The target is a STAS domain-containing protein from Paracoccus: MHALPLPETFDRKAVSAFARTLLDHRGADAVLDASGVARMGTLAVELLIAARKQWQADGKTLSIRDASDPFLTTIQAVGASVQLLQTGGPA

The starting binder is an antibody Fv: VH: QVQLVQSGAEVKKPGASVKVSCKASGYTFTDSDIHWVRQAPGQGLEWMGRIRVKIDKIKYAPRLQDRVTMTRDTSTSTVYMELSSLRSEDTAVYYCARELVMHPYGMDVWGQGTTVTVSS VL: DVVMTQSPLSLPVTLGQPASISCKSSQSLDNMFVTDNLNWFQQRPGQSPRRLIYKVSDRDSGVPDRFSGSGSGTDFTLKISRVEAEDVGVYYCMQDLQTPRTFGQGTRLEIK

The predicted pose of the binder on its target:
């Protein structure tokens, strides 16, 4: 039993493959290891958002741990963009 | 009885190396990360790194990465931390600590600590 | 690195009275994917650290219910509702959002 590693290069092809891996692990708590992420794009963020929503609907926990700097930089950038759109831009 | 037992106290001169062992028992060793945390006399806790035992994957604290090496031996359920080019400020108690990979919410079991004294 | 700042650093408390320890992080420990990235440790005199609280508020096994954790974002608190003699020691918060894991400076709790 071990954490599921996120892809080092979390591109469109890796998103498709990892989506399949996530489906195989539904129905149980999951731990995702983000320490190896070197690059990721918005499709990867969208997959992780969808996965988190699905695990919540399943009544299970999806944890993302040991995030790399590139991972955090990407999700912070995406999070700031979402917040900006939700608040109607600079108040 | 989950237990981490560390090797005994060490006295070293500046420039030397020290290797501390941490033997795990009472659980499946490969289900865990082993962390190393040190504490200088009268000071707080400093995270040094961790090794993911099952896959031998290591993350070092950037401040120490040039001097610290972590290894494991699954046949003896033992992790080793080696710190090279010792300085007086490396005088500390060194702890190993377990974090379960599938319960990754901090270090739940700690070793008894190993005192390393660096003096000229 | 995420800097963790504890206050107070020294906390003399009368037996039976409440105690409160603050831990503040240099950046939010919550984001769109990751929450519950704050742990508390107790170190009694001459002993190894012991996990008290994980996931901000979950007590570890064997931890009395007089200990409680709360907070979110950058602000976290450990409370002891009624301090007992056995509570003497140093308390550390730790973030596990990212590597390197980082601890607060510690709060020394003493009975006055």
């Amino acid at each position: 039993m071990h954490a599921l590693p996120l892809p080092e290069t979390f591109d469109r092809k890796a998103v498709s493959a990892f989506a399949r891996t996530l489906l195989d692990h539904r129905g149980a708590d999951a731990v995702l290891d983000a320490s190896g992420v070197a690059r990721m794009g918005t499709l990867a963020v969208e997959l992780l958002i969808a996965a988190r929503k699905q695990w919540q609907a399943d009544g299970k926990t999806l944890s993302i741990r040991d995030a790399s700097d590139p991972f955090l930089t990407t999700i912070q950038a995406v999070g700031a963009s979402v917040q900006l759109l939700q608040t109607g831009g600079p108040a | 009885q989950v237990q981490l037992v560390q090797s005994g106290a060490e006295v070293k001169k500046p420039g030397a190396s020290v290797k501390v062992s941490c033997k795990a028992s009472g659980y499946t060793f490969t289900d865990s990360d082993i962390h190393w945390v040190r504490q200088a006399p009268g000071q707080g806790l400093e995270w040094m790194g961790r090794i993911r035992v099952k896959i031998d994957k290591i993350k070092y604290a950037p401040r120490l990465q040039d001097r610290v090496t972590m290894t494991r031996d699954t046949s003896t359920s033992t992790v080793y931390m080696e710190l090279s080019s010792l300085r007086s400020e490396d005088t500390a108690v060194y702890y190993c600590a377990r974090e379960l990979v599938m319960h990754p919410y901090g270090m739940d079991v700690w070793g008894q600590g190993t005192t390393v004294t660096v003096s000229s | 690195d995420v800097v963790m700042t504890q206050s107070p650093l020294s906390l003399p408390v009368t037996l039976g009275q409440p105690a409160s320890i603050s831990c503040k992080s240099s950046q939010s420990l919550d984001n769109m994917f990751v929450t519950d990235n704050l742990n508390w440790f107790q170190q009694r005199p001459g002993q190894s650290p012991r996990r008290l609280i994980y996931k901000v508020s979950d007590r570890d096994s064997g931890v009395p219910d007089r200990f409680s954790g709360s907070g979110s974002g950058t602000d976290f608190t450990l409370k002891i509702s009624r301090v007992e003699a056995e509570d003497v020691g140093v308390y550390y918060c730790m973030q596990d959002l990212q590597t390197p894991r980082t601890f607060g400076q510690g709060t020394r709790l003493e009975i006055k």

Binder residues carry the prefix HC (heavy chain) or LC (light chain), and residues without a prefix belong to the target. Numbering is sequential along each chain. All structures and outcomes here are computed, and none has been checked by experiment.

The site spans strand, loop and helix. In the starting model, CDR-H3 lies against the target's N-terminus and the strand residues Val31, Ser63 and Arg65. Charged side chains from CDR-H2 and CDR-L3 pair with the target's Asp33, Arg65 and Asp66, while CDR-L1 meets a hydrophobic patch that includes Leu48, Ile49, Ile64 and Ile75. Each mutant is made from the best design so far, the incumbent, and compared with it.

For the LC N37Y mutant, the predicted strength of binding stays about the same. LC Asn37, in CDR-L1, hydrogen-bonds to Arg65. The tyrosine bonds to the backbone of Ile64 instead, and HC Lys57 gains a hydrogen bond to Ser35. The exchange appears roughly even, and the starting design remains the incumbent.

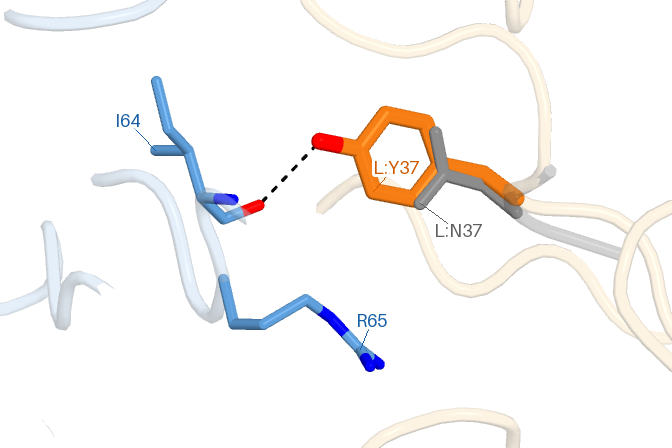
LC N37Y is shown with the old side chain in gray, the new one in orange, and target Ile64 and Arg65 in blue. These views use one predicted model apiece and draw its polar contacts as dashes; the text counts only contacts that most of the models share.

Against the incumbent, LC N31S is predicted to give a far poorer binder. LC Asn31, also in CDR-L1, rests against Ile75, whereas the serine mutant cannot be placed reliably on the target. The shorter side chain may lose that packing or alter the shape of the loop. Asparagine stays.

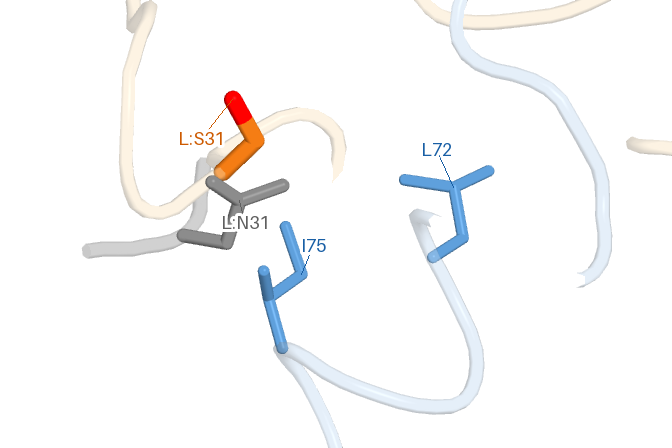
LC N31S, laid onto the earlier design's pose, is shown with target Leu72 and Ile75.

LC Q27L is expected to weaken binding and is set aside. LC Gln27 of CDR-L1 only grazes Gln76, yet with leucine the modelled complex becomes uncertain. So marginal a contact does not readily explain the loss.

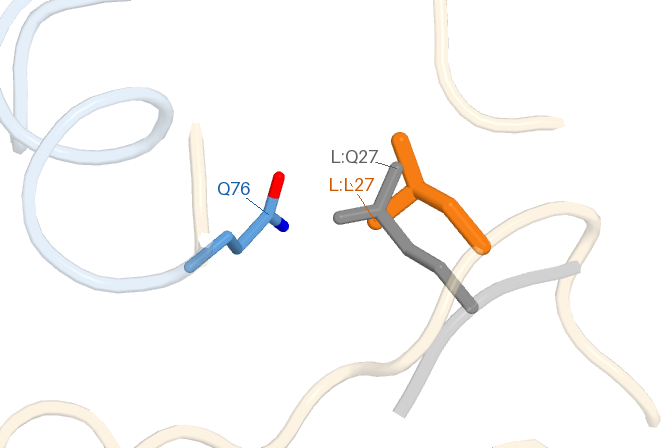
LC Q27L is shown with target Gln76.

For the HC V101Y mutant, computed binding strength falls sharply. HC Val101, in CDR-H3, sits against His2 and Ala3, and with tyrosine no dependable binding arrangement emerges. A large aromatic ring probably cannot fit where the compact, branched valine meets the N-terminus. The incumbent stands.

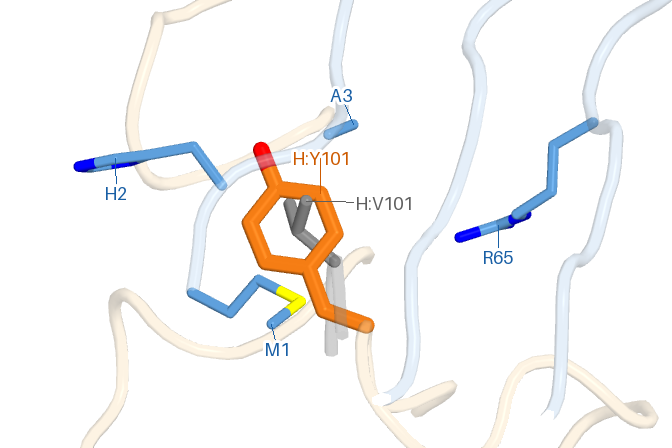
HC V101Y is shown with target Met1, His2, Ala3 and Arg65.

Compared with the incumbent, LC D36W is predicted to leave the binder essentially unchanged, and it is not kept. Both aspartate and tryptophan make only glancing contact with Arg65 from this CDR-L1 position. Tolerance of so large a change in size and charge suggests that the side chain contributes little in this design.

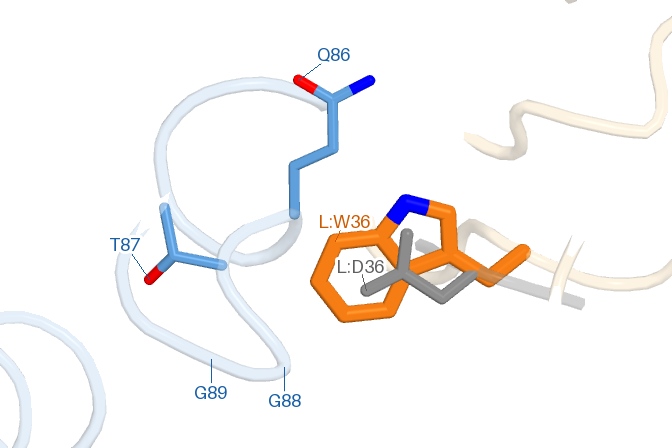
LC D36W is shown with target Gln86, Thr87, Gly88 and Gly89.

HC D31F is expected to leave binding much as it is. HC Asp31, in CDR-H1, has no consistent contact with the target, and phenylalanine merely brushes Met1. The ring presumably buries too little surface to matter, and aspartate is retained.

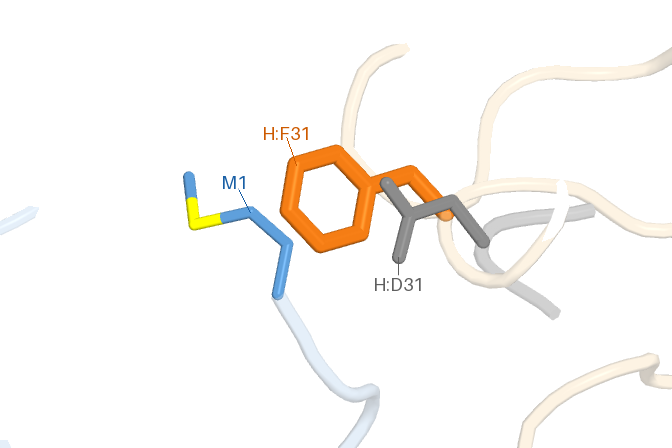
HC D31F is shown with target Met1.

For the HC D31V mutant, modelled binding strength holds about level. Valine, like the aspartate, finds no lasting partner on the target. Elsewhere LC Met32 loses its packing against Ile49, at no evident net cost. The incumbent is unchanged.

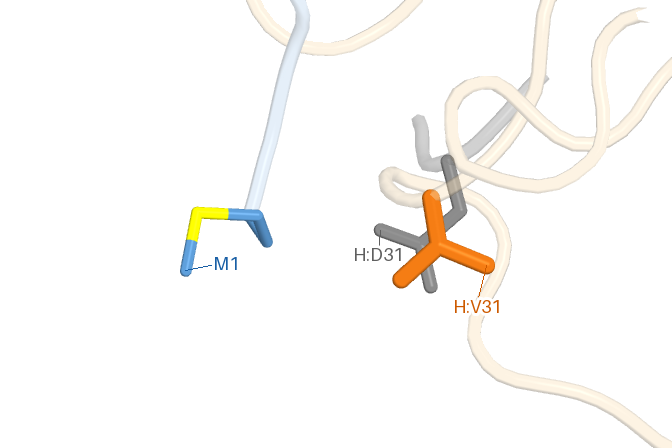
HC D31V is shown with target Met1.

Against the incumbent, LC F33W is predicted to make a much poorer binder and is discarded. LC Phe33, in CDR-L1, lies among Leu48, Ile49, Ile64, Phe71 and Ile75, with a backbone hydrogen bond to Arg52. The tryptophan mutant has no convincing position on the target. Although the patch is hydrophobic, the indole is probably too bulky for it.

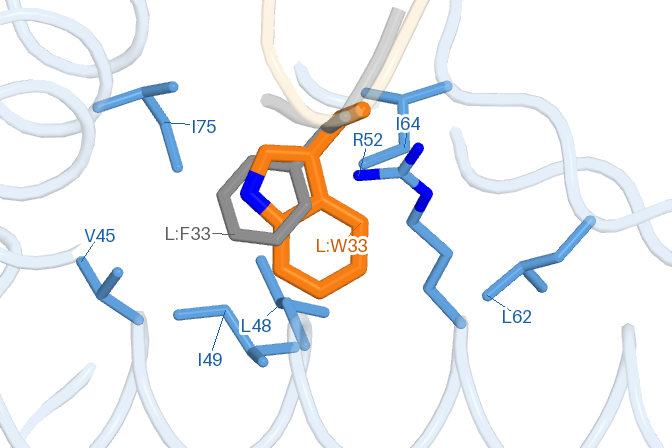
LC F33W is shown with target residues including Leu48, Ile49, Arg52, Ile64 and Ile75.

LC F33L is expected to improve binding greatly, and this mutant becomes the incumbent. Leucine keeps the contacts with Leu48, Ile49 and Ile64 and the backbone bond to Arg52. It gives up Phe71 and Ile75 but now packs against Arg52. Nearby, LC Asn31 gains a hydrogen bond to Gln76, and LC Met32 reaches Gly79. Taken with the tryptophan result, this suggests that a smaller, more flexible hydrophobic side chain lets the whole loop settle against the helices.

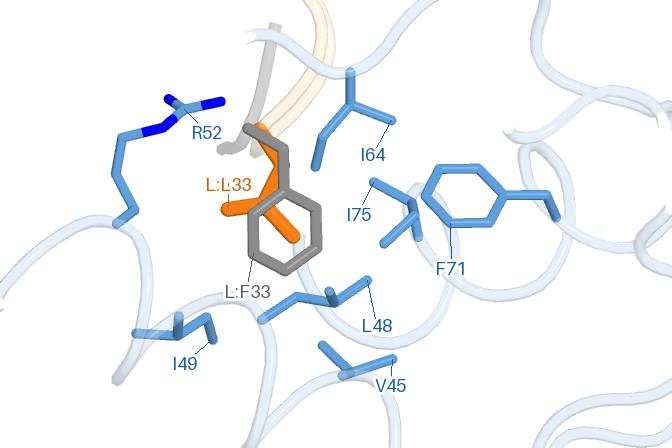
LC F33L is shown with target residues including Leu48, Ile49, Arg52, Ile64 and Phe71.

For the LC D96Q mutant, the predicted strength of binding shrinks. LC Asp96, in CDR-L3, forms a salt bridge with Arg65, while glutamine offers only a main-chain hydrogen bond to the backbone of Asp66. The salt bridge from HC Lys57 to target Asp33 and the bond from LC Asn31 to Gln76 also disappear. The longer side chain may fit poorly beside Arg65 and shift the binder, and it is not carried forward.

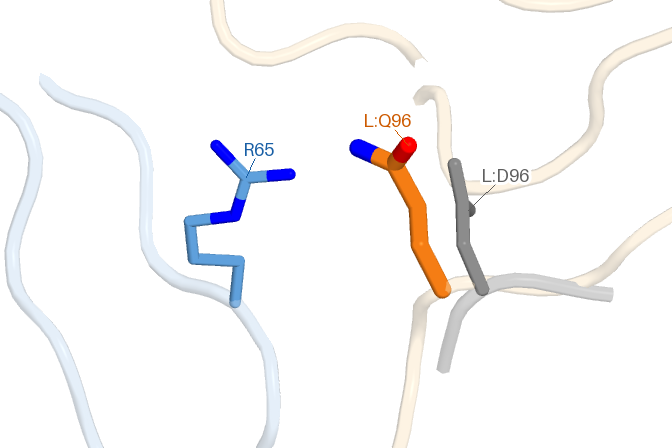
LC D96Q is shown with target Arg65.

Relative to the incumbent, HC D31L is predicted to give an equivalent binder and is not adopted. Leucine skims Met1, where aspartate has no regular contact. Phenylalanine, valine and leucine all make little difference, so this position probably lies too far out for added hydrophobicity to help.

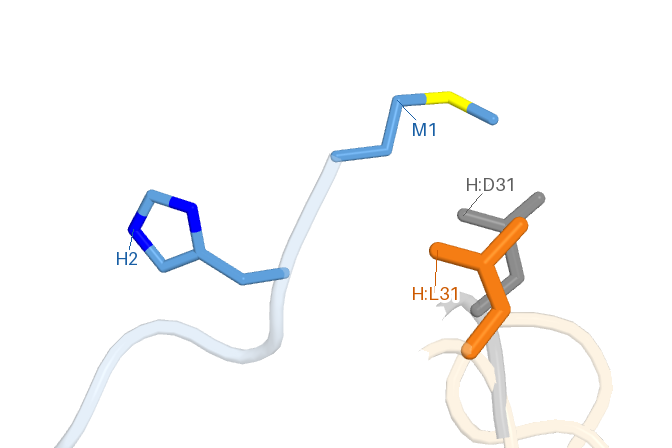
HC D31L is shown with target Met1 and His2.

LC D96S is expected to improve binding, and it joins LC F33L in the incumbent. Serine replaces the aspartate's salt bridge to Arg65 with a hydrogen bond to the same residue. Since serine and glutamine both remove the charge, with opposite results, charge alone cannot be the explanation. A small polar group plausibly engages the arginine without crowding it, and costs less to strip of water than a carboxylate.

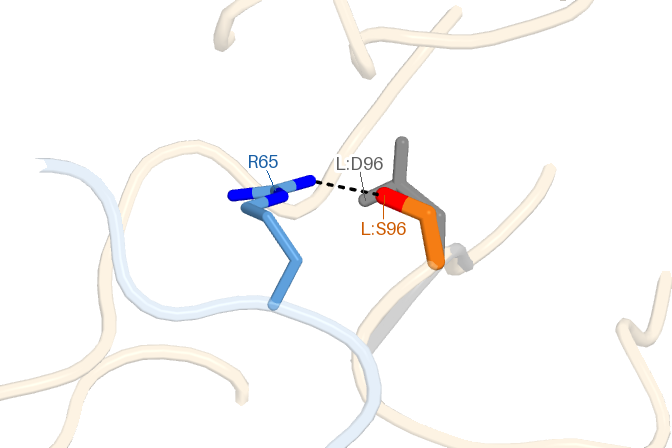
LC D96S is shown with target Arg65.

For the LC Q98I mutant, computed binding strength drops steeply. LC Gln98, in CDR-L3, hydrogen-bonds to Asp69 and the backbone of Ala67 while leaning on Leu72. Isoleucine has no polar side-chain group and preserves only the packing. Elsewhere HC Arg52 gains a salt bridge to Asp66, but HC Asp33 brings its negative charge near that same residue, and LC Asn31 loses its bond to Gln76. The missing hydrogen bonds are the likeliest cause, and glutamine stays.

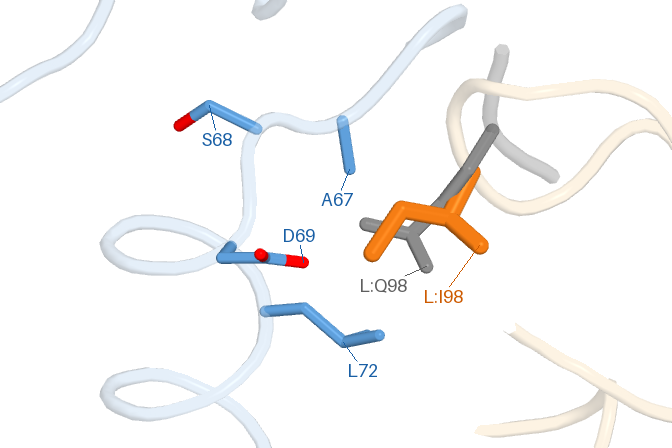
LC Q98I is shown with target Ala67, Ser68, Asp69 and Leu72.

Against the incumbent, LC D36Y is predicted to give a poorer binder and is dropped. LC Asp36 now makes a backbone hydrogen bond to Arg65, which dwindles to a faint contact with tyrosine. LC Asn31 loses its bond to Gln76 and LC Val34 its packing on Ile75, although HC Met102 picks up Ala30. Bulk alone is an unlikely cause, because the starting design tolerates tryptophan here. The position may have become more sensitive now that CDR-L1 is more closely engaged.

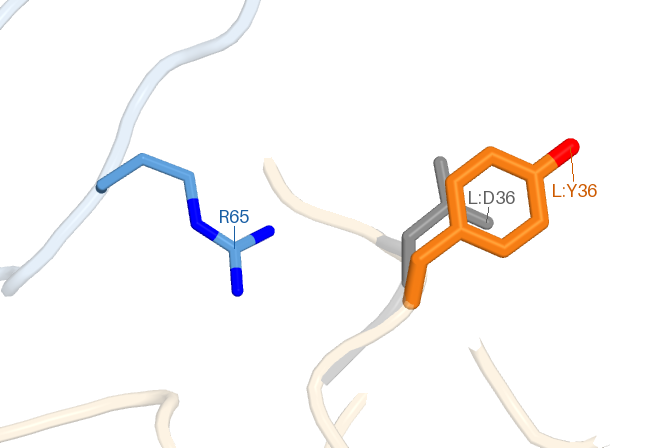
LC D36Y is shown with target Arg65.

LC T99I is expected to strengthen binding and is added to the incumbent. At this CDR-L3 position, threonine and isoleucine alike make only slight contact with Asp66, so the contacts do not account for the gain. An effect on the loop's own conformation is possible but remains conjecture.

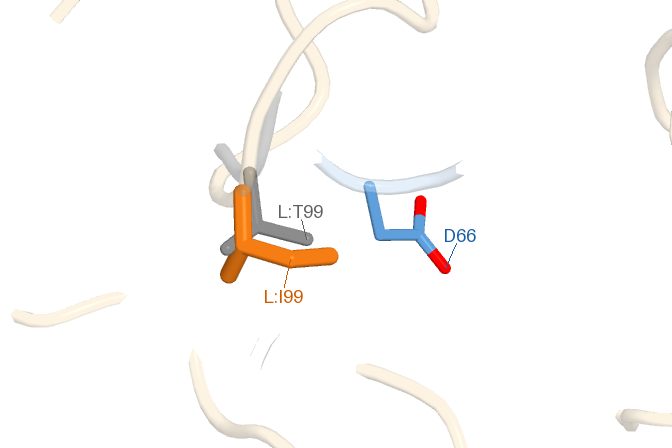
LC T99I is shown with target Asp66.

For the LC R101K mutant, the predicted strength of binding shrinks greatly. LC Arg101, in CDR-L3, forms a salt bridge with Asp66, whereas lysine makes no stable contact with the target. HC Val101 lets go of Ala3, and HC Pro104 loses its packing on Val31 and its backbone bond to Arg65. HC Asp33 gains a salt bridge to Arg65, but like charges also meet, with HC Asp33 near Asp66 and HC Arg52 near Arg65. Because lysine keeps the positive charge, the reach and hydrogen-bonding geometry of the guanidinium group seem to be what matter. Arginine is retained.

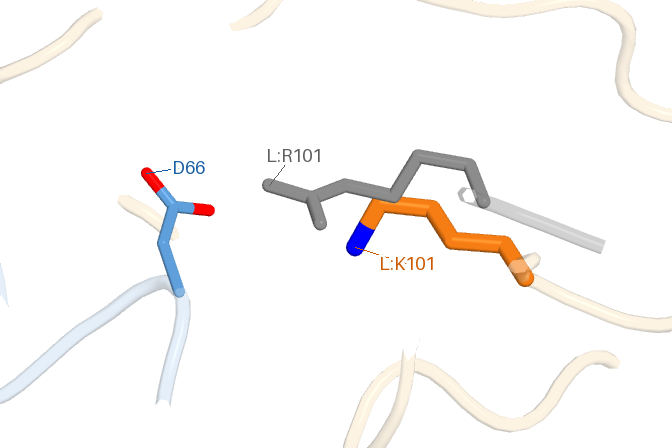
LC R101K is shown with target Asp66.

Compared with the incumbent, HC K59R is predicted to leave the binder about the same and is not kept. LC and HC arginines need not count equally: here in CDR-H2, the lysine's light touch on Ser35 becomes a hydrogen bond without evident benefit. Such a bond may do little more than replace one to water.

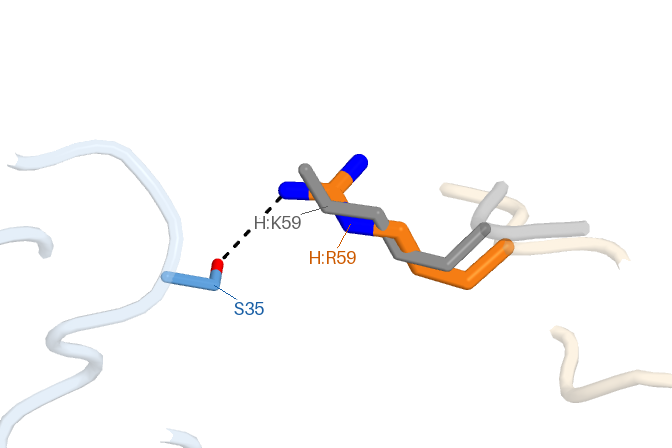
HC K59R is shown with target Ser35.

The best design of the series carries LC F33L, LC D96S and LC T99I, and is predicted to bind far better than the start: VH: QVQLVQSGAEVKKPGASVKVSCKASGYTFTDSDIHWVRQAPGQGLEWMGRIRVKIDKIKYAPRLQDRVTMTRDTSTSTVYMELSSLRSEDTAVYYCARELVMHPYGMDVWGQGTTVTVSS VL: DVVMTQSPLSLPVTLGQPASISCKSSQSLDNMLVTDNLNWFQQRPGQSPRRLIYKVSDRDSGVPDRFSGSGSGTDFTLKISRVEAEDVGVYYCMQSLQIPRTFGQGTRLEIK

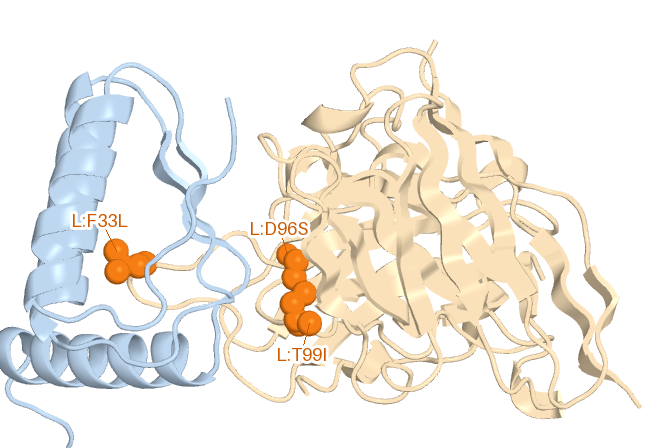
The final complex is shown with the target in pale blue, the binder in pale orange, and the side chains that differ from the start as orange spheres.

The predictions favor a binder that fits CDR-L1 closely to the target's hydrophobic patch. LC Leu33 supplies a medium-sized aliphatic side chain against Leu48, Ile49 and Ile64, flanked by the nonpolar LC Met32 and LC Val34. Along the adjoining helix, amides that both pack and hydrogen-bond are preferred, with LC Asn31 at Ile75 and Gln76, and LC Gln98 at Asp69 and Leu72. Isoleucine is favored over threonine at LC position 99, for reasons that remain unclear.

Around Arg65, the models favor the small polar LC Ser96, set among hydrogen bonds from CDR-L1 and the backbone of HC Pro104. The target's acidic residues take basic partners: Asp66 pairs with LC Arg101 and HC Arg50, and Asp33 with HC Arg52 and HC Lys57. In CDR-H3, the compact HC Val101 and the flexible HC Met102 cover the N-terminus and neighboring strand, while HC Tyr105 bonds to Ser63.

The predictions argue against large rings at LC position 33 and HC position 101, glutamine at LC position 96, and tyrosine at LC position 36 once its backbone bond to Arg65 has formed. They also disfavor removing the amides of LC Asn31 and LC Gln98, putting leucine in place of LC Gln27, or treating lysine as a substitute for LC Arg101. Hydrophobic side chains at the outlying HC position 31 bring no predicted gain.